Engineer: The target is an O-methyltransferase from Methanococcus, possibly a single domain of it, and the binder is a 78-residue minibinder.

Target: MNAEKYQNSFPIPAESPEKIDKIMLDTYFGAQKFYLLKTAIELKIFDYLSDSKTSKDLSSILDLDPVLTELMLKALYELGIISITSKNGETHYINTFASDNYLKMDSVYSKSPSISASFESINKWANLSEIMNGSKNEVMENAFFPEIIKRMANDCKCWELQKTVEYISKFSEFKSAKKLLDVAGGHGLYAISLGMLNENLNAFVFDLPDVTIETKKFIEKYDAKNVDTIAGNFFKDDFGEDFDIIFSSYNPGGKNPKVAKKVYNSLNTGGLFITKQAFPKLTKNMPDTLNNMEWNFNSFNSTGKGSIRYTFETDLIFEEYVSYLEKLGFEVLETKPVYELTEFKEEMFPNIIIVAKKIN

Starting binder: GGKMSIGEAKYWLAKLADRVEDDDDLAEVREMAEELYDELQEMVEQAAEEGDELLALRAEVLAEAAEEIMEEVDEKMS

This is the structural model for those sequences.
């Protein structure tokens, strides 16, 4: 009777809650890690760890809770962001190469401003309920344009710029090139860098008039005498002609067939089109799904926005784009995932570099 | 059938590819991929007749993707 009453009062479900409990635990742990990292950057922890310190010394210097400071440092060590050493029997904490170069605010390679901007973007997700109910914001795409250009320049010059430019420099067509176009080149660092590696190259950064104002600041900063700008709209205006190399990296026209045809017409026969763009995959991928959600938090008022992040209605997927280049008269010499180009162990973004030669 | 757009074809290809990865009713996935292939081949022919070379190219590439799904299903079920 009591055993039957127990079973009737507390029936056990057919499946355990383990899957849900794990998902929720991992989500909570992810949120804790997010705020730990955000706070460590805000407190400038890494700026004080170029020389080793005990947690007691660090908490005293920064006027922080000594127990929480030690636990934060242990967590950062467990993440692999800082290292431990021993001095006089005491545990000392010190930056790794990565944190010393990428997370100190005063490092020339500092990623802290870009990381901080990324952390602020999570605030959009705090309003997801309102967004789901139809409260989308119309965004002026260029509202903070100069700041975005500066952050993009800082991010690429830390690694990807050098790996991309070194890869391009290996092609015999680059070594013999005299005229290069950087389509939607923004800050211009690719054109500037390639111009340093080939003294005979005249490079032109094609972008909107407002963008080329910022481009000229970078050209002046690096004293790039063989680099100039062309102000225009790559959807509407002609690029010019007789280019030996056309380079295009991470821009709104990068998967557009009309822009690709314009590139073909602007290249000399035997010239190279080199494009590095995001090509979202059709297969299941949680980060891509969340990025696509975020992409759809806002509406843009003047373009045929697609539902996939960084896509427009007329954009071609990777397979379509490669086939289209071949139908135009290109020979596709190489396709390479950018994570392989940068020698990363894992693909974090679906970015691909394509090298195509105009043969007709 | 109804007239399918390139966007609709991409949507269904993504759904079918996910189901193949998850081993979710592969026989149904195979049937749906074949139907999608046939619709895309019809789109290729119609676009070619209308002189829309870009639409014909896009439909052809997507038809190949549908065929690849069918081949993957056949391999898993063999």
């Amino acid at each position: 009777m009591n055993a039957e009453k127990y079973q009737n009062s507390f029936p056990i479900p057919a499946e355990s809650p383990e899957k849900i409990d794990k998902i929720m635990l991992d989500t909570y742990f992810g949120a804790q890690k997010f705020y730990l990292l955000k706070t460590a950057i805000e407190l400038k922890i890494f700026d004080y760890l170029s020389d080793s310190k005990t947690s007691k010394d660090l908490s005293s210097i920064l006027d922080l809770d000594p127990v929480l400071t030690e636990l934060m440092l242990k967590a950062l060590y467990e993440l692999g962001i800082i290292s431990i050493t021993s001095k006089n029997g005491e545990t000392h904490y010190i930056n790794t190469f990565a944190s010393d170069n990428y997370l100190k605010m005063d490092s020339v390679y500092s990623k802290s401003p870009s990381i901080s901007a990324s952390f602020e973007s999570i605030n959009k997700w705090a309003n997801l309920s309102e967004i789901m109910n139809g409260s989308k914001n119309e965004v002026m795409e260029n509202a903070f344009f100069p700041e975005i250009i500066k952050r993009m320049a800082n991010d690429c010059k830390c690694w990807e710029l050098q790996k991309t430019v070194e890869y391009i420099s290996k092609f015999s067509e680059f070594k013999s090139a005299k005229k290069l176009l950087d389509v939607a080149g923004g800050h211009g660092l690719y054109a500037i860098s390639l111009g340093m590696l080939n003294e005979n190259l005249n490079a032109f950064v094609f972008d909107l008039p407002d963008v080329t104002i910022e481009t000229k600041k970078f050209i002046e900063k690096y004293d790039a005498k063989n680099v100039d700008t062309i102000a225009g709209n790559f959807f509407k205006d002609d690029f010019g002609e007789d280019f030996d190399i056309i380079f295009s990296s991470y821009n709104p026209g990068g998967k557009n067939p009309k822009v690709a045809k314009k590139v073909y017409n602007s290249l000399n026969t035997g010239g190279l089109f080199i494009t590095k763009q995001a090509f979202p995959k059709l297969t299941k991928n949680m980060p891509d799904t969340l990025n696509n959600m975020e992409w759809n938090f806002n509406s843009f008022n003047s373009t045929g926005k697609g539902s996939i992040r960084y896509t427009f209605e007329t954009d071609l997927i990777f397979e379509e784009y490669v086939s289209y280049l071949e139908k135009l008269g290109f020979e596709v010499l190489e396709t390479k995932p950018v994570y392989e180009l940068t020698e990363f162990k894992e693909e974090m973004f679906p970015n691909i570099i394509i090298v195509a030669k105009k043969i007709n | 059938g109804g007239k399918m757009s390139i966007g609709e074809a991409k949507y269904w290809l993504a759904k079918l590819a996910d189901r193949v990865e998850d081993d979710d009713d592969l026989a149904e996935v195979r049937e749906m991929a074949e139907e999608l292939y046939d619709e895309l081949q019809e789109m290729v022919e119609q676009a070619a007749e209308e002189g829309d070379e870009l639409l014909a190219l896009r439909a052809e590439v997507l038809a190949e993707a549908a065929e690849e799904i069918m081949e993957e299903v056949d391999e898993k079920m063999s």

Where is the site?

Analyst: It combines helical target residues (Pro257, Glu319, Glu320, Ser323, Tyr324, Lys327) with loop residues 282–284 and 315–317. The binder, whose residues all carry numbers below 79, faces it with helices 1 and 3. All structures and outcomes here are computed, not measured.

Engineer: Binder Ile6 grazes Glu320, Leu57 rests against Ser323, Tyr324 and Lys327, and Val61 against Glu319 and Glu320. Arg58 touches Leu316, salt-bridges Glu320 and hydrogen-bonds to Asp315's backbone. Does Ile6→Asn/Leu57→Phe/Arg58→Phe/Val61→Asn make the association less stable?

Analyst: Yes, it is predicted to be less stable, with no reliable pose. Phenylalanine cannot replace arginine's polar bonds, though any of these mutations could contribute.

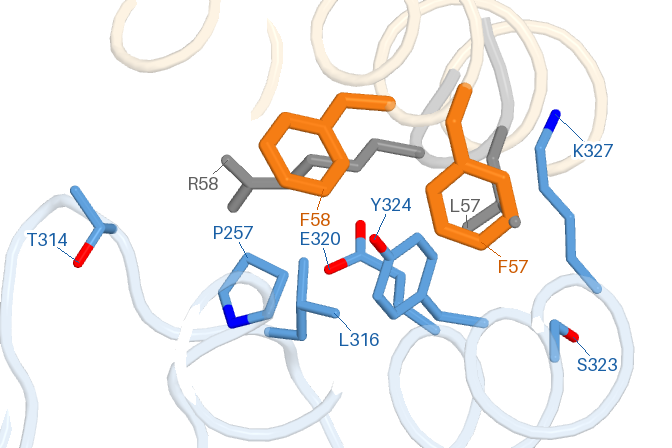
Arg58→Phe and Leu57→Phe near Leu316, Glu320 and Tyr324, with old side chains gray, new ones orange and target residues blue. Only one of the repeated predictions is pictured each time, with dashes for its possible hydrogen bonds; the description keeps to bonds found in a majority of the models.

Engineer: Ala65, on helix 3, has no steady target contact. Is binding enhanced by Ala65→Met?

Analyst: Yes, predicted binding is greatly enhanced. Met65 lies against Ile317 and Glu319, and binder Asp18 gains contact with Thr283. The long, flexible side chain probably covers nonpolar surface that alanine cannot reach. This becomes the template, the design that further mutations build on.

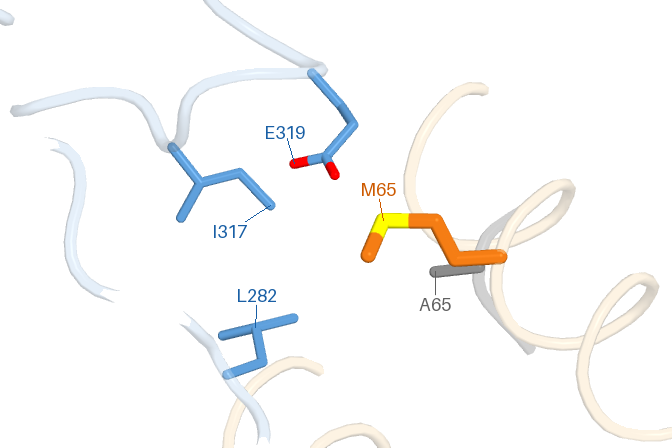
Ala65→Met with Leu282, Ile317 and Glu319.

Engineer: Lys10 touches Ile317 and salt-bridges Glu320, while Leu54 sits against Pro257 and Tyr324. Leu57 and Arg58 retain their contacts. Does Lys10→Glu/Leu54→Asp/Leu57→Ile/Arg58→Lys reduce affinity?

Analyst: Yes, predicted affinity drops sharply, and the binder's placement is uncertain. Plausibly, Glu10 repels Glu320 and Asp54 puts charge on a nonpolar patch.

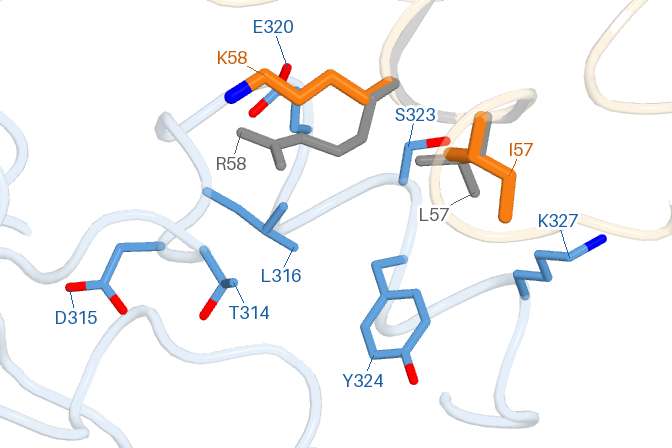
Arg58→Lys and Leu57→Ile, overlaid on the earlier pose, near Asp315, Glu320 and Tyr324.

Engineer: Gly7 and helix 2's Asp38 lack steady contacts. Lys10 pairs with Glu320, and Asp18 touches Thr283 and Lys284, hydrogen-bonding to the latter's backbone. If the template acquires Gly7→Lys/Lys10→Gln/Asp18→Asn/Asp38→Asn, which way does binding move?

Analyst: Upward, by prediction, making this the template. Lys7 brushes Glu313, Gln10 hydrogen-bonds to Glu320, Asn18 keeps only Thr283, and Asn38 stays clear of the target. Shedding negative charge may suit this acidic site, but no single mutation can take the credit.

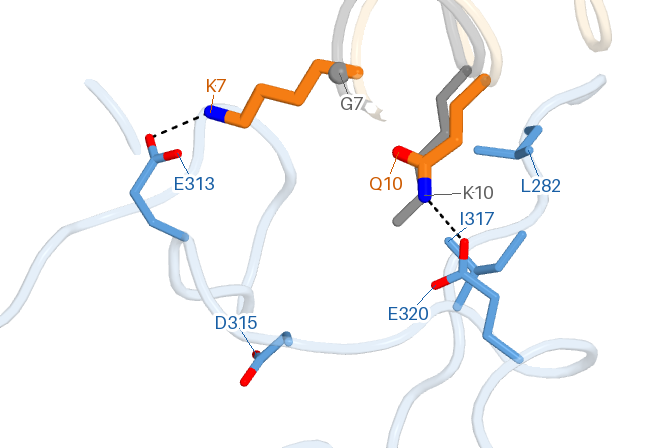
Lys10→Gln and Gly7→Lys with Glu313, Ile317 and Glu320.

Engineer: I'm thinking about Gln10→Tyr/Glu53→Tyr/Leu54→Ile/Leu57→Asn. Gln10 bonds to Glu320, Glu53 skims Lys327, and both leucines meet Tyr324. Worth it?

Analyst: Probably not; binding is predicted to fall steeply, without a dependable pose. Asn57 is shorter and more polar than leucine, so lost nonpolar contact is one candidate cause.

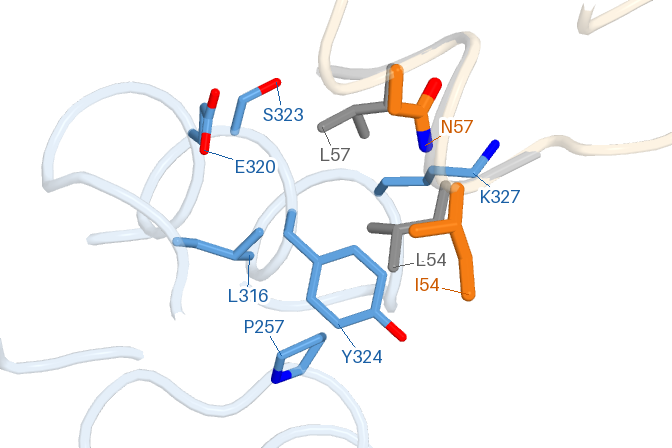
Leu57→Asn and Leu54→Ile, overlaid on the earlier pose, near Pro257, Tyr324 and Lys327.

Engineer: Classify Leu57→Tyr alone, at the position contacting Ser323, Tyr324 and Lys327: affinity-enhancing, affinity-reducing or neutral?

Analyst: Strongly affinity-reducing in the predictions, with no settled arrangement. Here the effect belongs to one position. The spot seems to suit leucine's size and shape, which a large, rigid ring may not match.

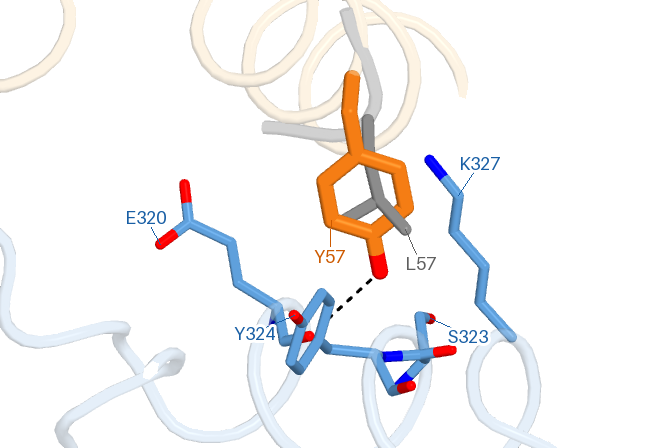
Leu57→Tyr with Ser323, Tyr324 and Lys327.

Engineer: Ile6, Arg58 and Val61 all border Glu320, and Leu54 covers Pro257 and Tyr324. Does Ile6→Leu/Leu54→Ile/Arg58→Lys/Val61→Trp destabilize the association?

Analyst: Yes, it is predicted to be much less stable, and no trustworthy pose emerges. Tryptophan may crowd valine's space, while lysine keeps the charge but may be unable to bridge Glu320 and Asp315's backbone as arginine does.

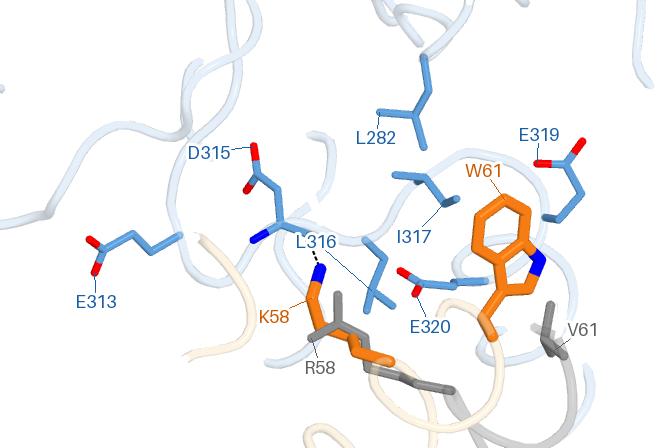
Arg58→Lys and Val61→Trp with Asp315, Glu319 and Glu320.

Engineer: Leu62 only lightly touches Ile317 and Glu320. Does Leu62→Met enhance binding?

Analyst: No, predicted binding is diminished. Met62 just brushes Glu320, and binder Gln10 loses its hydrogen bond to that residue. Leucine may therefore help position its neighbours, despite making little contact itself.

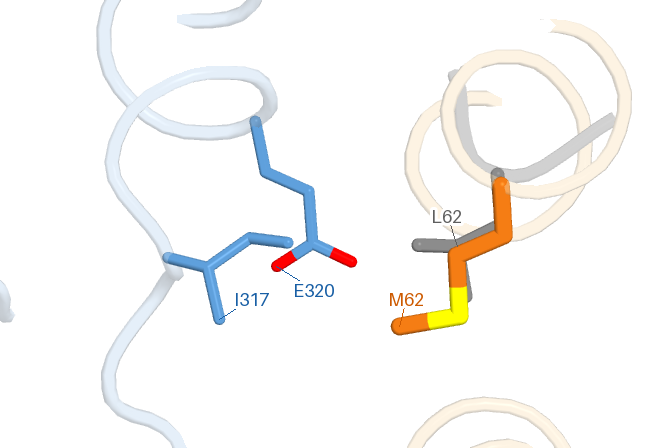
Leu62→Met with Ile317 and Glu320.

Engineer: Ile6 and Leu62 both graze Glu320, with Leu62 also near Ile317. Does Ile6→Arg/Leu62→Thr reduce affinity?

Analyst: Yes, predicted affinity decreases greatly, leaving the pose unresolved. Such faint contacts don't explain that. These nonpolar side chains might support the binder's own fold.

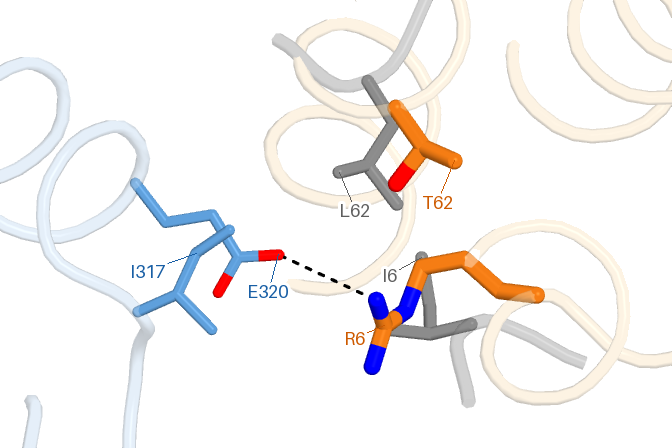
Ile6→Arg and Leu62→Thr with Ile317 and Glu320.

Engineer: Gln10 bonds to Glu320, Leu54 and Leu57 flank Tyr324, and Met65 covers Ile317 and Glu319. Suppose the template acquires Gln10→Leu/Leu54→Glu/Leu57→Glu/Met65→Lys. Where does binding go?

Analyst: Far downward, by prediction, with no convincing placement. Leucine's side chain cannot hydrogen-bond, and the other mutations put charges into nonpolar contacts, where shedding their water is probably costly.

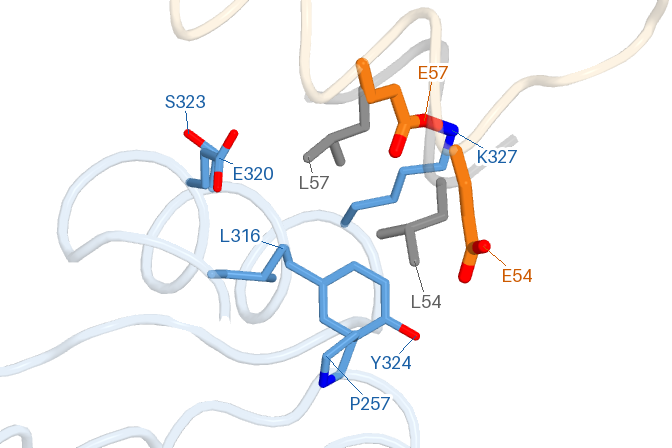
Leu57→Glu and Leu54→Glu with Pro257, Glu320 and Tyr324.

Engineer: Lys7 skims Glu313, Ala14 touches Leu282, Leu57 spans Ser323, Tyr324 and Lys327, and Leu62 grazes Ile317 and Glu320. Is Lys7→Tyr/Ala14→Glu/Leu57→Met/Leu62→Tyr worth it?

Analyst: Probably not; a large loss of binding is expected. Tyr7 and Glu14 keep the same partners, Tyr62 presses against Ile317 and Glu320 and hydrogen-bonds to the latter, and Met65 reaches Leu282. But Met57 trades Ser323 and Lys327 for Glu320, and Gln10's hydrogen bond disappears. The new contacts apparently don't make up for those displaced.

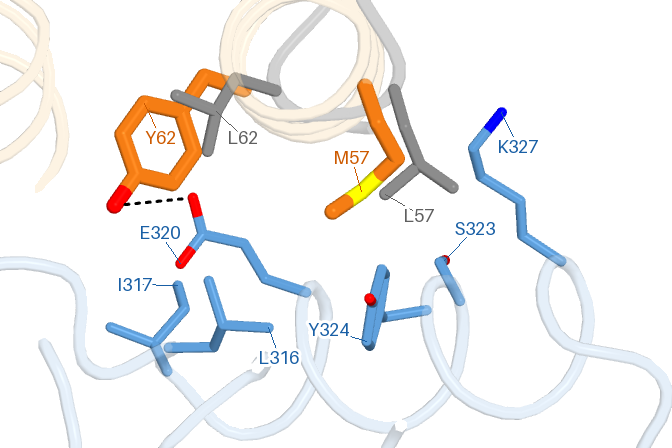
Leu57→Met and Leu62→Tyr with Ile317, Glu320 and Tyr324.

Engineer: Gln10, Val61 and Leu62 surround Glu320, and Leu54 meets Pro257 and Tyr324. How would you classify Gln10→His/Leu54→Gly/Val61→Leu/Leu62→Arg?

Analyst: Heavily affinity-reducing, according to the predictions, and the pose is doubtful. Glycine removes Leu54's side chain and can loosen a helix, though the other mutations may share the blame.

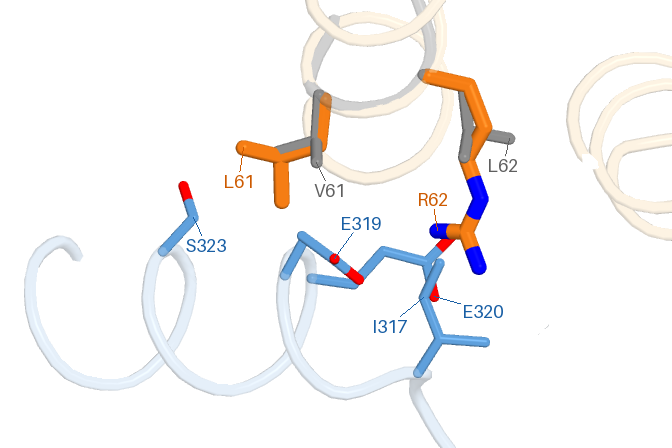
Val61→Leu and Leu62→Arg, overlaid on the earlier pose, near Ile317, Glu319 and Glu320.

Engineer: Asn18 rests on Thr283, and Leu57 on Ser323, Tyr324 and Lys327. Does Asn18→Ala/Leu57→Glu make the association less stable?

Analyst: Yes, predicted stability falls sharply, with no clear binding position. Glu57 could in principle pair with Lys327, but it sacrifices nonpolar contact and approaches the acidic Glu320. Ala18's share is unknown.

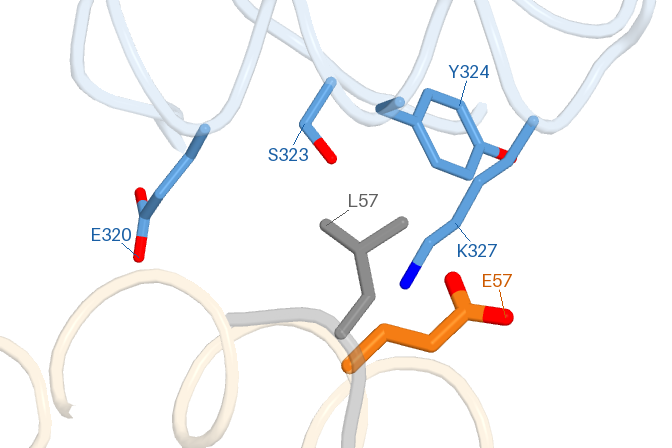
Leu57→Glu with Glu320, Tyr324 and Lys327.

Engineer: Lys7 brushes Glu313, Asn18 touches Thr283, Glu53 skims Lys327, and Leu57 sits against the helix bearing Tyr324. Is binding enhanced by Lys7→Glu/Asn18→Asp/Glu53→Asn/Leu57→Gln?

Analyst: No, predicted binding is much diminished, and the placement is unreliable. Glu7 may repel Glu313, and glutamine, though neutral, is probably a poor substitute for leucine's nonpolar tip.

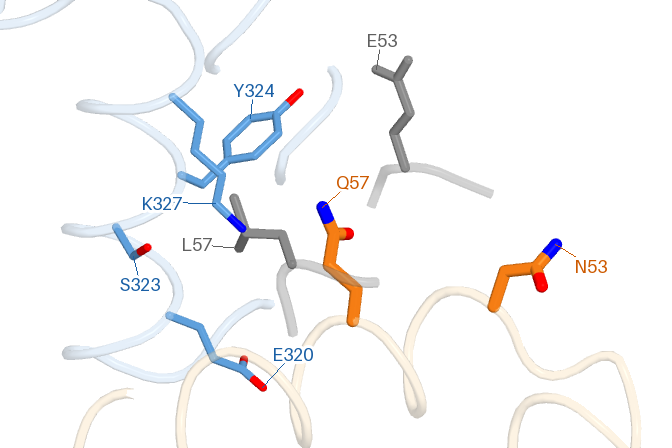
Leu57→Gln and Glu53→Asn with Ser323, Tyr324 and Lys327.

Engineer: On helix 1, Tyr11 has no steady target contact and Ala14 leans on Leu282. Does Tyr11→Glu/Ala14→Gly reduce affinity?

Analyst: No, predicted affinity increases, so this becomes the template. Glu11 makes no steady contact either, and Gly14 lightly touches Leu282 and Thr283. Removing the methyl group might let the helix settle against that loop, but the contacts don't clearly explain the gain or separate the mutations.

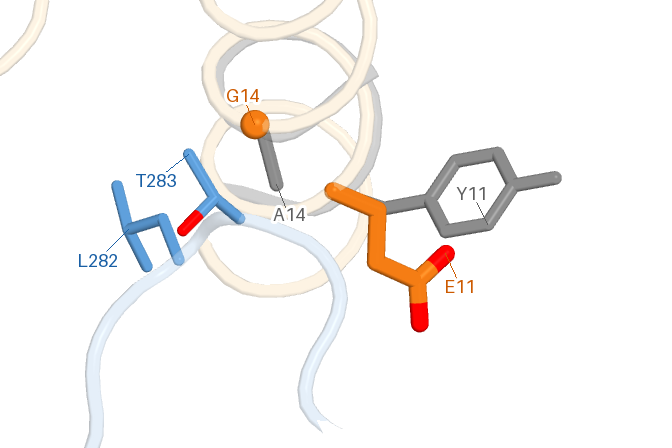
Ala14→Gly and Tyr11→Glu with Leu282 and Thr283.

Engineer: Which design is best overall?

Analyst: That template, carrying Gly7→Lys/Lys10→Gln/Tyr11→Glu/Ala14→Gly/Asp18→Asn/Asp38→Asn/Ala65→Met. Its interface is confidently modelled, and its predicted binding is far better than the starting design's.

Final binder: GGKMSIKEAQEWLGKLANRVEDDDDLAEVREMAEELYNELQEMVEQAAEEGDELLALRAEVLAEMAEEIMEEVDEKMS

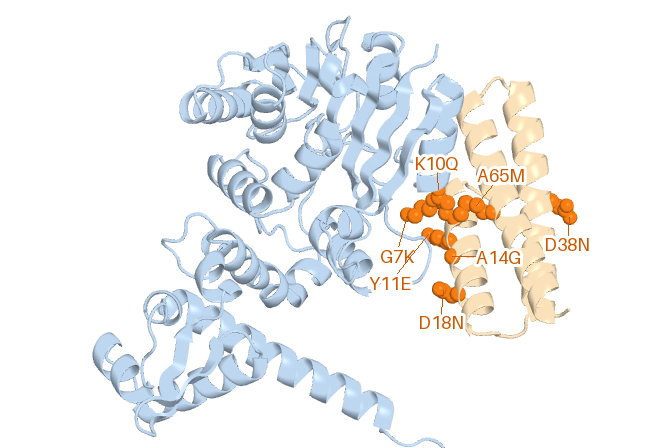
The whole final complex, with the target pale blue, the binder pale orange and side chains that differ from the start as orange spheres.

Engineer: What does this target want from a binder?

Analyst: The predictions favor aliphatic side chains along helix 3: Leu54 against Pro257 and Tyr324, Leu57 against Ser323, Tyr324 and Lys327, compact Val61 against Glu319 and Glu320, and long Met65 reaching Ile317 and Glu319. Among them, Arg58 touches Leu316 and links Glu320 with Asp315's backbone. On helix 1, they favor Gln10 bonding to Glu320 and touching Leu282, Asn18 on Thr283, and a small residue at 14.

They disfavor replacing Leu57, especially with tyrosine, or disturbing Leu62 despite its faint contact. Charges at 54 or 65, extra bulk at 61 and loss of Arg58 also look best avoided. The evidence is firmest for Met65, Leu57 and Leu62, since the other positions change only in combination.